# Side-chain changes in a minibinder for a Sigma-70-like protein

The target was the Sigma-70-like protein of Chitinophaga polysaccharea.

Target sequence: MEHSDLYNEAKLLLQIAAGEEASFSILVDRYWPRVYGHALAYAKSQHTAEEVTQDVFMDLWHNREKLPAIDRWVDMAKARQLKYGN

Starting binder sequence: SELEEELIEEIIELILLFLLYQKLYEKLVKEKAKGNEKEVKELKKMMEKIIDEMENKIVEIFEILEEIAES

Folding the sequences together gives this model.
Amino acid sequence: MEHSDLYNEAKLLLQIAAGEEASFSILVDRYWPRVYGHALAYAKSQHTAEEVTQDVFMDLWHNREKLPAIDRWVDMAKARQLKYGN
Amino acid sequence: SELEEELIEEIIELILLFLLYQKLYEKLVKEKAKGNEKEVKELKKMMEKIIDEMENKIVEIFEILEEIAES
Repeated sequence: MEHSDLYNEAKLLLQIAAGEEASFSILVDRYWPRVYGHALAYAKSQHTAEEVTQDVFMDLWHNREKLPAIDRWVDMAKARQLKYGN
Repeated sequence: SELEEELIEEIIELILLFLLYQKLYEKLVKEKAKGNEKEVKELKKMMEKIIDEMENKIVEIFEILEEIAES
């Protein structure tokens, strides 16, 4: 449904927070190139870039229960922006 | 909405950059303790560039919020 597109990332974060490894793999596949690209751009070896990138996603997984807070922050920031017209 | 989805994506990227910064800092401390000054220098350069990228993401996030408020 069209509404599922509105919550695609938010739904993914909830699924990851619930411990769904398949959902986490989707997030890793999507964002791995971006983190790896940053790490590789400054690191001299692919091994170091891969190690650091893996550690980043391991930390994200370990803190997965905090991921739904992103959606709450978005809601709060939107409410503030609309109220004050910034 | 597409703007809300984009905002969530940018925040995820910012969080990933922050985690990358933290991992590099942890590695910096370890390499400094080993006396690996060449690696320490390279890690500092990486960390500086990551800070610059985080600042860019913060600007992008606020630009999206302004666009949402105007729509």

All structures and binding outcomes described here were predicted by computation, and none was measured.

## Lysine 23 to arginine, lysine 27 to arginine and glutamate 42 to arginine

These changes improved predicted binding relative to the starting design. In the binder's first helix, Lys23 had formed a salt bridge with target Asp59, whereas Arg23 paired with both Asp55 and Asp59. Binder Lys27 had only grazed target Thr48, but Arg27 reached Glu51. In the second helix, Arg42 lay against target Tyr42 and Lys44, where glutamate had made little contact.

Arginine's broad, positively charged end plausibly suited the target's row of acids, although no single change could be credited. This mutant became the working design.

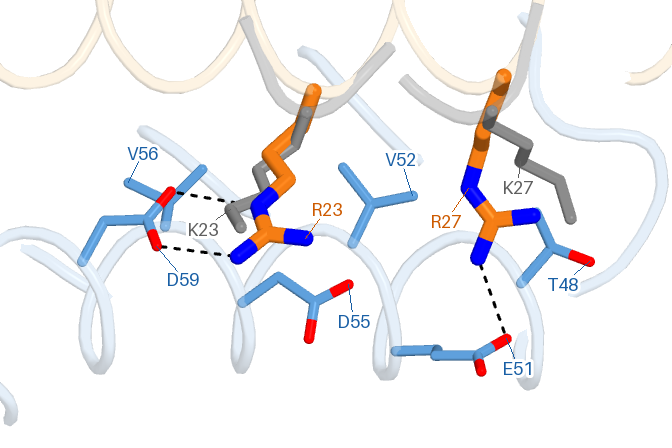
Lysines 23 and 27 to arginine near target Glu51, Asp55 and Asp59, with old side chains gray, new ones orange and target residues blue. The close-ups each come from a single predicted structure, whose polar contacts are dashed; the description keeps to bonds found in a majority of the models.

## Glutamate 66 to histidine

The likely effect of glutamate 66 to histidine was that predicted binding became neither stronger nor weaker. Glu66, in the binder's second helix, had only brushed target Gln81, and histidine found no lasting partner. Binder Leu65 also lost contact with Gln81, apparently at little cost. The change was not kept.

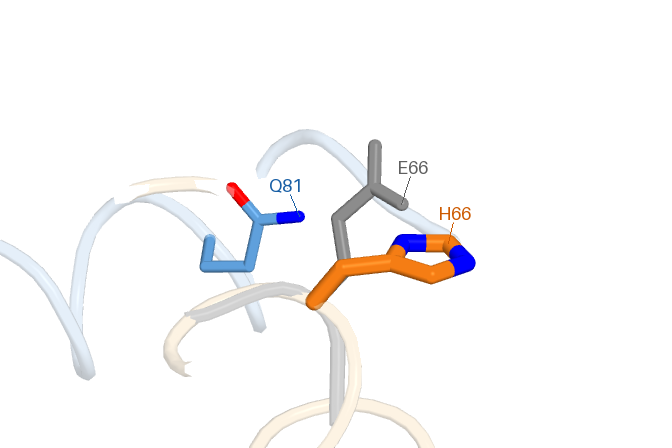
Glutamate 66 to histidine, beside target Gln81.

## Leucine 20 to isoleucine, arginine 23 to isoleucine and arginine 27 to lysine

When these changes were introduced, the modelled complex was far weaker than that of the working design. Binder Ile20 added target Val35 and Val52 to leucine's contact with Val56, and binder Lys27 preserved the salt bridge to Glu51. Binder Ile23 touched target Val52, Asp55 and Val56 but could not form arginine's salt bridges.

Leaving target Asp55 and Asp59 without their positive partner probably cost more than the added nonpolar contact returned. The mutant was discarded.

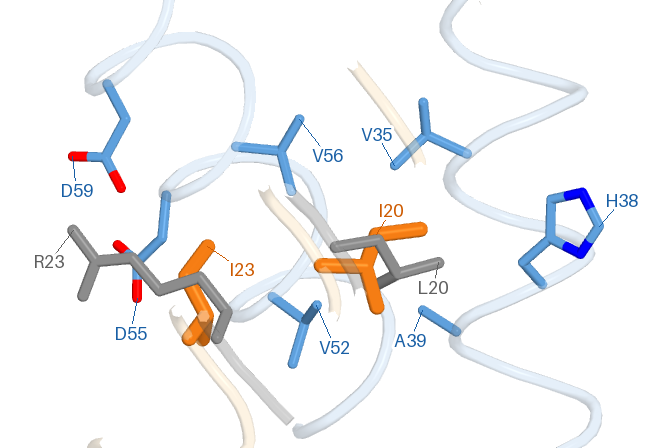
Leucine 20 and arginine 23 to isoleucine, with target Val35, Val52, Asp55, Val56 and Asp59.

## Methionine 46 to tryptophan

Methionine 46 to tryptophan seemed to leave predicted affinity higher. Met46, in the binder's second helix, had rested against target Ala39 and Tyr42. Tryptophan kept those contacts, reached Ala43 and formed a hydrogen bond to His38. Nearby, binder Leu20 gained contact with target His38, and binder Arg42 bonded to the backbone of target Tyr42.

Because the change was made alone, the gain belonged to it. The indole ring offers a broad nonpolar face and a hydrogen-bond donor, which probably suited this partly polar patch. Trp46 joined the three arginines in the working design.

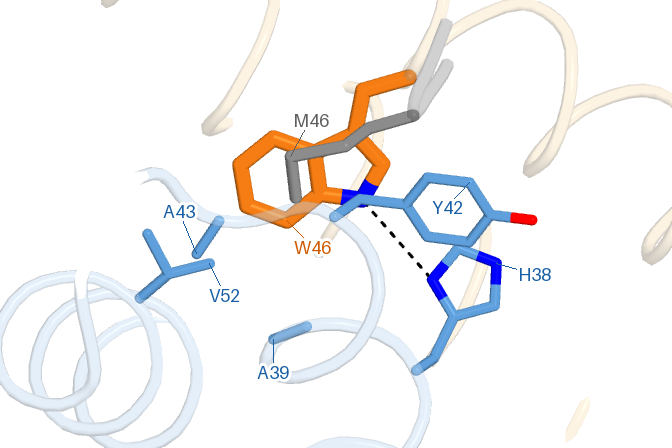
Methionine 46 to tryptophan, among target His38, Ala39, Tyr42 and Ala43.

## Serine 71 to glutamine

Serine 71 to glutamine was predicted to be affinity-neutral. Neither side chain, at the very end of the binder, made a persistent contact with the target, so the longer polar group had little to act on. Ser71 stayed.

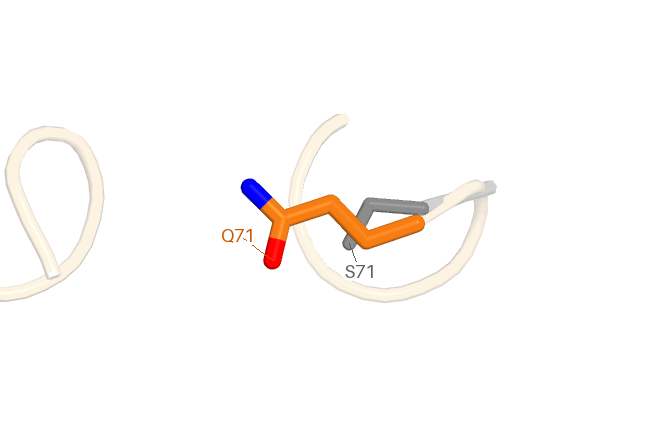
Serine 71 to glutamine, with no target residue near enough to be drawn.

## Glutamate 9 to aspartate, leucine 19 to serine and leucine 20 to glutamine

Together these first-helix changes appeared to impair predicted binding. Binder Asp9 withdrew from the like-charged target Glu9. Binder Ser19 gained a hydrogen bond to target Asp59 but lost leucine's contact with Leu60, while Gln20 abandoned target His38, Val52 and Val56. The binder also shifted, breaking the salt bridge from its Glu4 to target Lys78.

Polar side chains were probably poor substitutes for leucines on this largely nonpolar surface. None of the changes was retained.

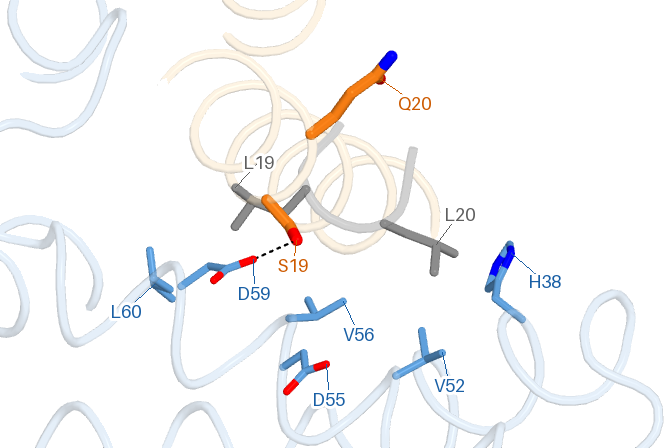
Leucine 19 to serine and leucine 20 to glutamine, with target His38, Val52, Val56, Asp59 and Leu60.

## Glutamate 9 to aspartate, glutamate 13 to lysine and glutamate 66 to lysine

Relative to the working design, this mutant did essentially nothing to predicted binding. Binder Asp9 remained near target Glu9 and gained a hydrogen bond to Tyr31. Binder Lys13 replaced a salt bridge to target Arg34 with a close approach of like charges, and Lys66 had no stable partner.

The charge reversal at position 13 looked unfavorable, so either that salt bridge mattered little or new contacts offset its loss. The working design stood.

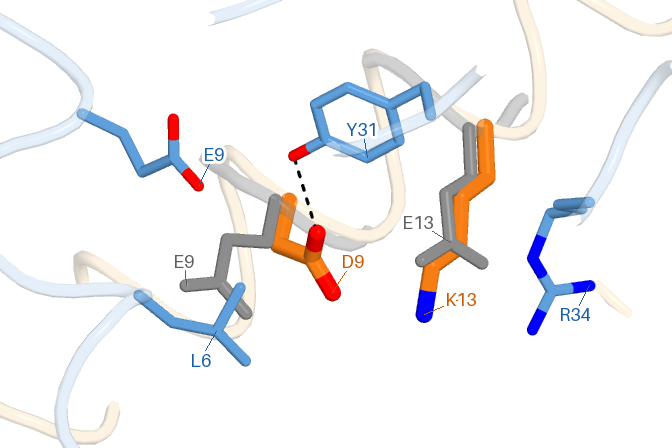
Glutamate 9 to aspartate and glutamate 13 to lysine, near target Glu9, Tyr31 and Arg34.

## Leucine 7 to tyrosine, leucine 19 to isoleucine and arginine 42 to lysine

The expected effect of these changes was weaker binding. Binder Tyr7 met target Ile70 in place of Val74, Ile19 added contacts with target Val56 and Trp73, and Lys42 lost arginine's hold on target Tyr42 and Lys44. The binder moved, separating its Glu4 from target Lys78, its Ile11 from Trp73 and its Ile15 from Ile70.

The bulkier ring or the altered branching may have unseated the first helix despite the new contacts. The mutant was set aside.

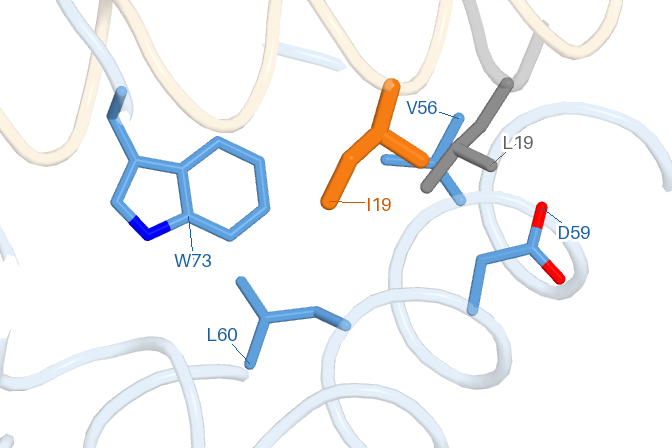
Leucine 19 to isoleucine, with target Val56, Asp59, Leu60 and Trp73.

## Leucine 16 to isoleucine

When leucine 16 was changed to isoleucine, the modelled complex was about as tight as before. Leu16, midway along the binder's first helix, had touched target Tyr31, Val35 and Phe57, and isoleucine kept only Tyr31. Gains elsewhere, including binder Trp46 settling against target His38, may have compensated. Leu16 was retained.

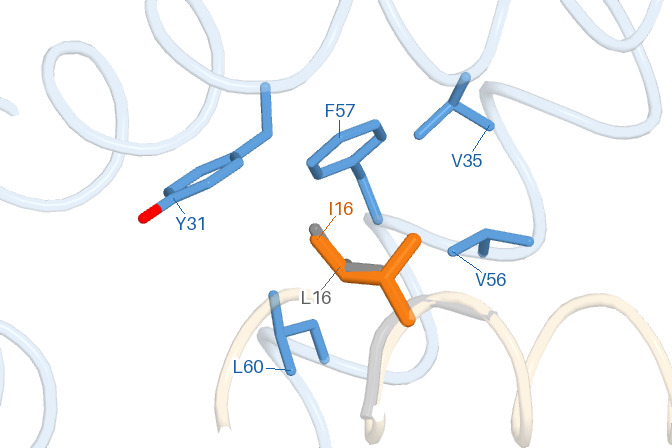
Leucine 16 to isoleucine, near target Tyr31, Val35 and Phe57.

## Leucine 20 to phenylalanine, arginine 23 to tyrosine and arginine 42 to lysine

These changes seemed to leave computed affinity lower. Binder Phe20 extended leucine's contacts to target Ala39 and Tyr42, and Lys42 kept the hydrogen bond to the target backbone. Binder Tyr23, however, touched target Val52 instead of pairing with Asp55 and Asp59, and binder Arg27 parted from Glu51.

Once again, extra nonpolar contact apparently failed to repay the loss of charge pairing. The mutant was not carried forward.

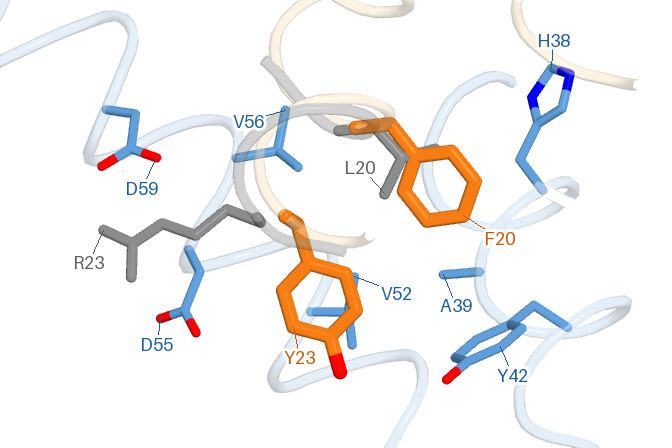
Leucine 20 to phenylalanine and arginine 23 to tyrosine, with target His38, Tyr42, Val52, Asp55 and Asp59.

## Arginine 23 to lysine, isoleucine 50 to valine and glutamate 53 to aspartate

This combination was affinity-neutral in the predictions. Binder Lys23 kept the salt bridge to target Asp59 and still touched Asp55, though without pairing with it. In the second helix, the smaller Val50 drew away from target His38, while Asp53 gained a hydrogen bond to that histidine.

The result suggested that a positive charge at position 23 mattered more than which residue supplied it. The working design was unchanged.

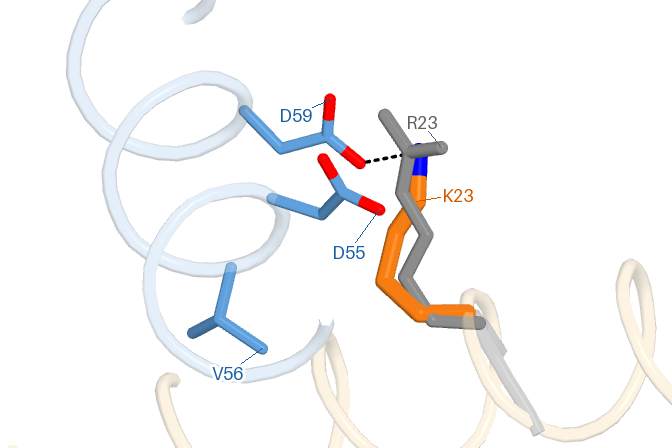
Arginine 23 to lysine, facing target Asp55, Val56 and Asp59.

## Glutamate 4 to glutamine, leucine 7 to isoleucine and alanine 69 to leucine

This mutant appeared to impair modelled binding. Binder Gln4 exchanged the salt bridge with target Lys78 for hydrogen bonds to Asp71, Asp75 and Lys78. Binder Ile7 still met target Val74, and Leu69 still met target Gln81.

Neutral hydrogen bonds may have been worth less than the charged pair, but the contacts did not clearly explain the decline. The changes were dropped.

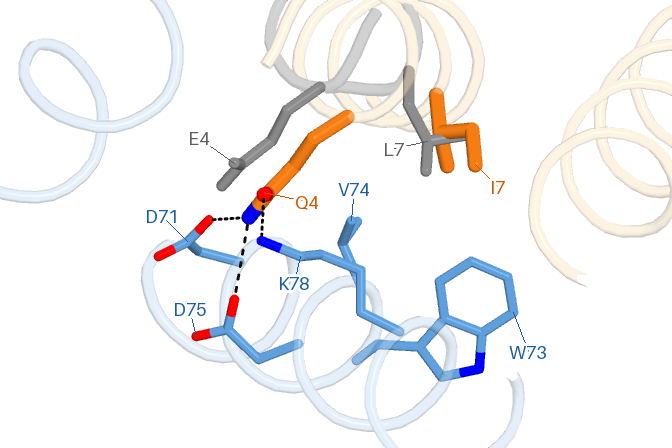
Glutamate 4 to glutamine and leucine 7 to isoleucine, with target Asp71, Val74, Asp75 and Lys78.

## Glutamate 9 to serine

Glutamate 9 to serine did essentially nothing to predicted binding. Binder Glu9 had sat close to the target's own Glu9, and serine removed that like-charge encounter while forming a hydrogen bond to target Tyr31. The repulsion may have been mild, as it often is where water screens the charges. Serine was not adopted.

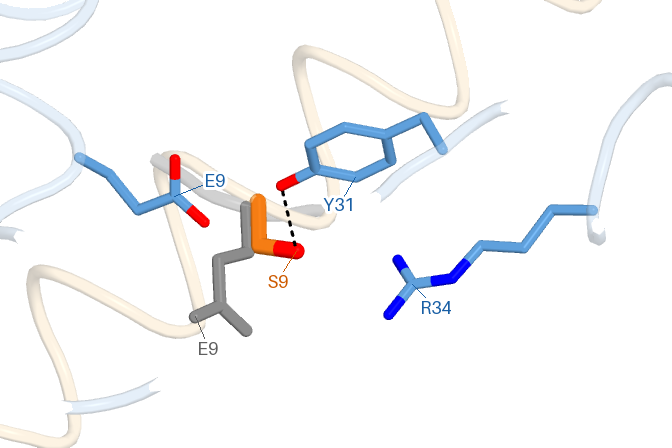
Glutamate 9 to serine, near target Glu9, Tyr31 and Arg34.

## Glutamate 66 to asparagine

With glutamate 66 changed to asparagine, binding was expected to be neither stronger nor weaker. The binder's glancing contacts with target Gln81 and Asn86 disappeared. Like histidine and lysine before it, asparagine found no lasting partner, which suggested a peripheral position. Glu66 remained.

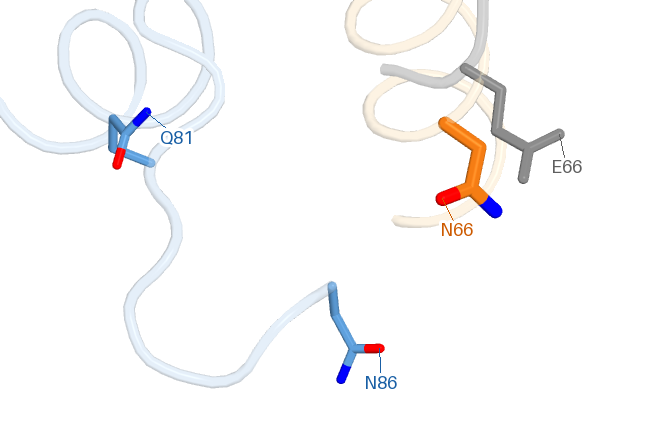
Glutamate 66 to asparagine, beside target Gln81 and Asn86.

## Leucine 16 to valine

When leucine 16 was changed to valine, the predicted strength of the complex was little different. Valine kept target Val35 and exchanged Tyr31 and Phe57 for Val56, while binder Trp46 gained contact with target His38 and Val52. Taken with the isoleucine mutant, this suggested that position 16 accepted several aliphatic shapes. The working design kept leucine.

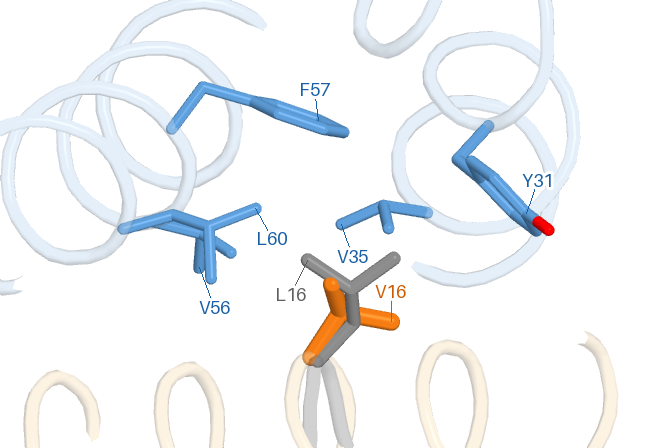
Leucine 16 to valine, among target Tyr31, Val35, Val56 and Phe57.

## Leucine 20 to methionine, arginine 27 to tyrosine and arginine 42 to aspartate

These changes seemed to leave predicted affinity where it was. Flexible, nonpolar Met20 preserved the binder's contacts with target His38, Val52 and Val56. Binder Tyr27 lost the salt bridge to target Glu51 but stayed against Val52 and formed a hydrogen bond to Asp55. Binder Asp42 lost touch with the target.

The bridge to Glu51 therefore looked replaceable, at least when another polar contact took its place. The mutant was not kept.

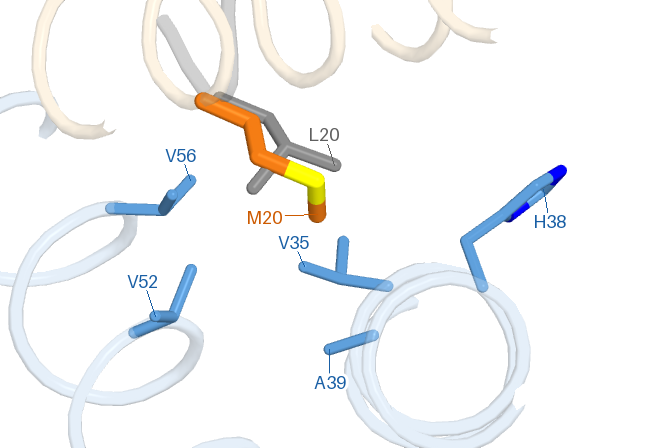
Leucine 20 to methionine, with target His38, Val52 and Val56.

## Isoleucine 11 to leucine, leucine 19 to proline and lysine 49 to glutamate

This set was predicted to be affinity-reducing. Binder Leu11 maintained contact with target Ile70 and Trp73, as did Glu49 with target Tyr42. Binder Pro19 touched target Val56 and Asp59 but no longer Leu60.

Proline lacks the backbone hydrogen needed for regular helical bonding, so strain in the first helix was a plausible cause, though it was not tested alone. The changes were rejected.

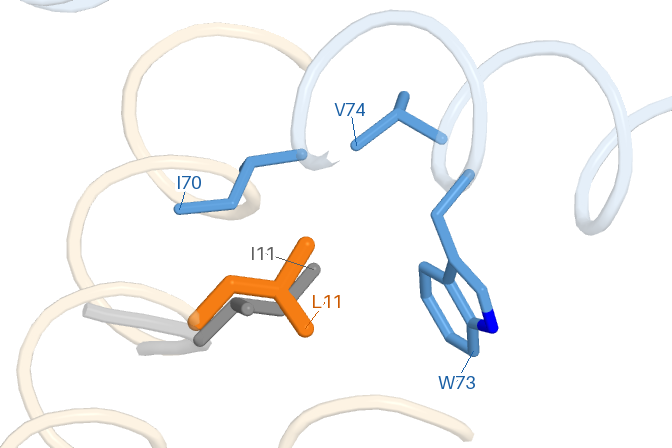
Isoleucine 11 to leucine, against target Ile70, Trp73 and Val74.

## Arginine 42 to glutamate

Arginine 42 to glutamate appeared to have no appreciable effect on computed binding. Restoring the starting residue removed the hydrogen bond to the backbone of target Tyr42 and the contact with Lys44. Elsewhere, binder Glu9 gained a salt bridge to target Arg30.

Arg42 thus seemed dispensable, at least with Trp46 present, hinting that the first mutant owed more to position 23 or 27. It nevertheless stayed in the working design.

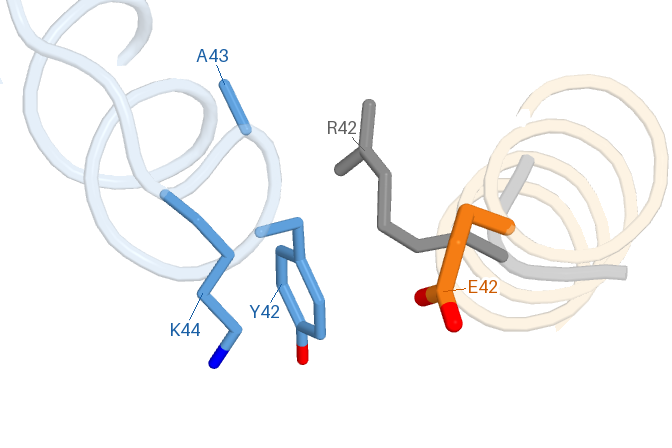
Arginine 42 to glutamate, near target Tyr42, Ala43 and Lys44.

## Leucine 7 to phenylalanine, glutamate 9 to glutamine and glutamate 39 to leucine

Relative to the working design, these changes reduced predicted binding. Binder Phe7 reached target Trp73 as well as Val74, binder Gln9 formed a hydrogen bond to target Glu9, and Leu39 lost only a marginal contact with target Lys44.

These local contacts did not explain the decline. The cost may have arisen farther away, where binder Arg27 lost target Glu51 and Val52. The mutant was discarded.

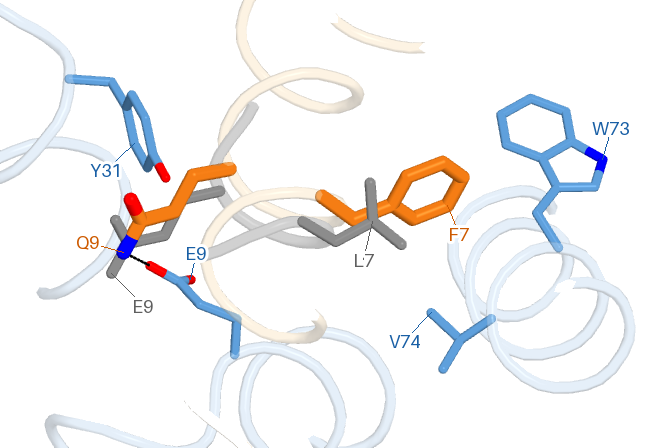
Leucine 7 to phenylalanine and glutamate 9 to glutamine, with target Glu9, Tyr31, Trp73 and Val74.

## The final design and what the target favors

The best design carried lysine 23 to arginine, lysine 27 to arginine, glutamate 42 to arginine and methionine 46 to tryptophan. It was predicted to bind better than the starting design, and its interface was modelled with confidence.

Final binder sequence: SELEEELIEEIIELILLFLLYQRLYERLVKEKAKGNEKEVKRLKKWMEKIIDEMENKIVEIFEILEEIAES

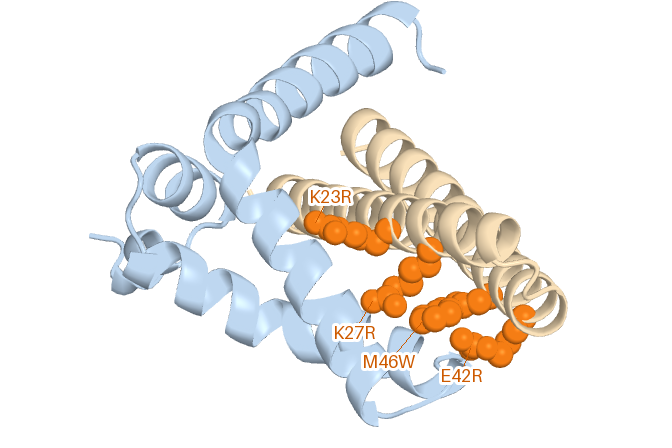
The whole final complex, with the target pale blue, the binder pale orange and the side chains that differ from the start as orange spheres.

The predictions favored tryptophan at binder position 46, against target His38, Ala39, Tyr42 and Ala43; this was the only change that helped when made alone. They also favored arginine or lysine at position 23, facing target Asp55 and Asp59. Arginine at position 27 complemented target Glu51, although tyrosine was tolerated in one combination.

Along the binder's first helix, the predictions favored a nonpolar face, with leucine at 7 and 19, an aliphatic residue at 16, and leucine or methionine at 20. Glutamate at 4 supplied a partner for target Lys78. Every mutant altering position 4, 7 or 19 fared worse, but each carried other changes, so those preferences remained inferences. Binder positions 9, 42, 66 and 71 each accepted a single change with little effect.

The changes to avoid, on this evidence, were removing the positive charge at 23, making 19 and 20 polar, placing an aromatic ring at 7 and putting proline within the first helix. Added contacts did not improve predicted binding when they came at the expense of charge pairing or the seating of that helix.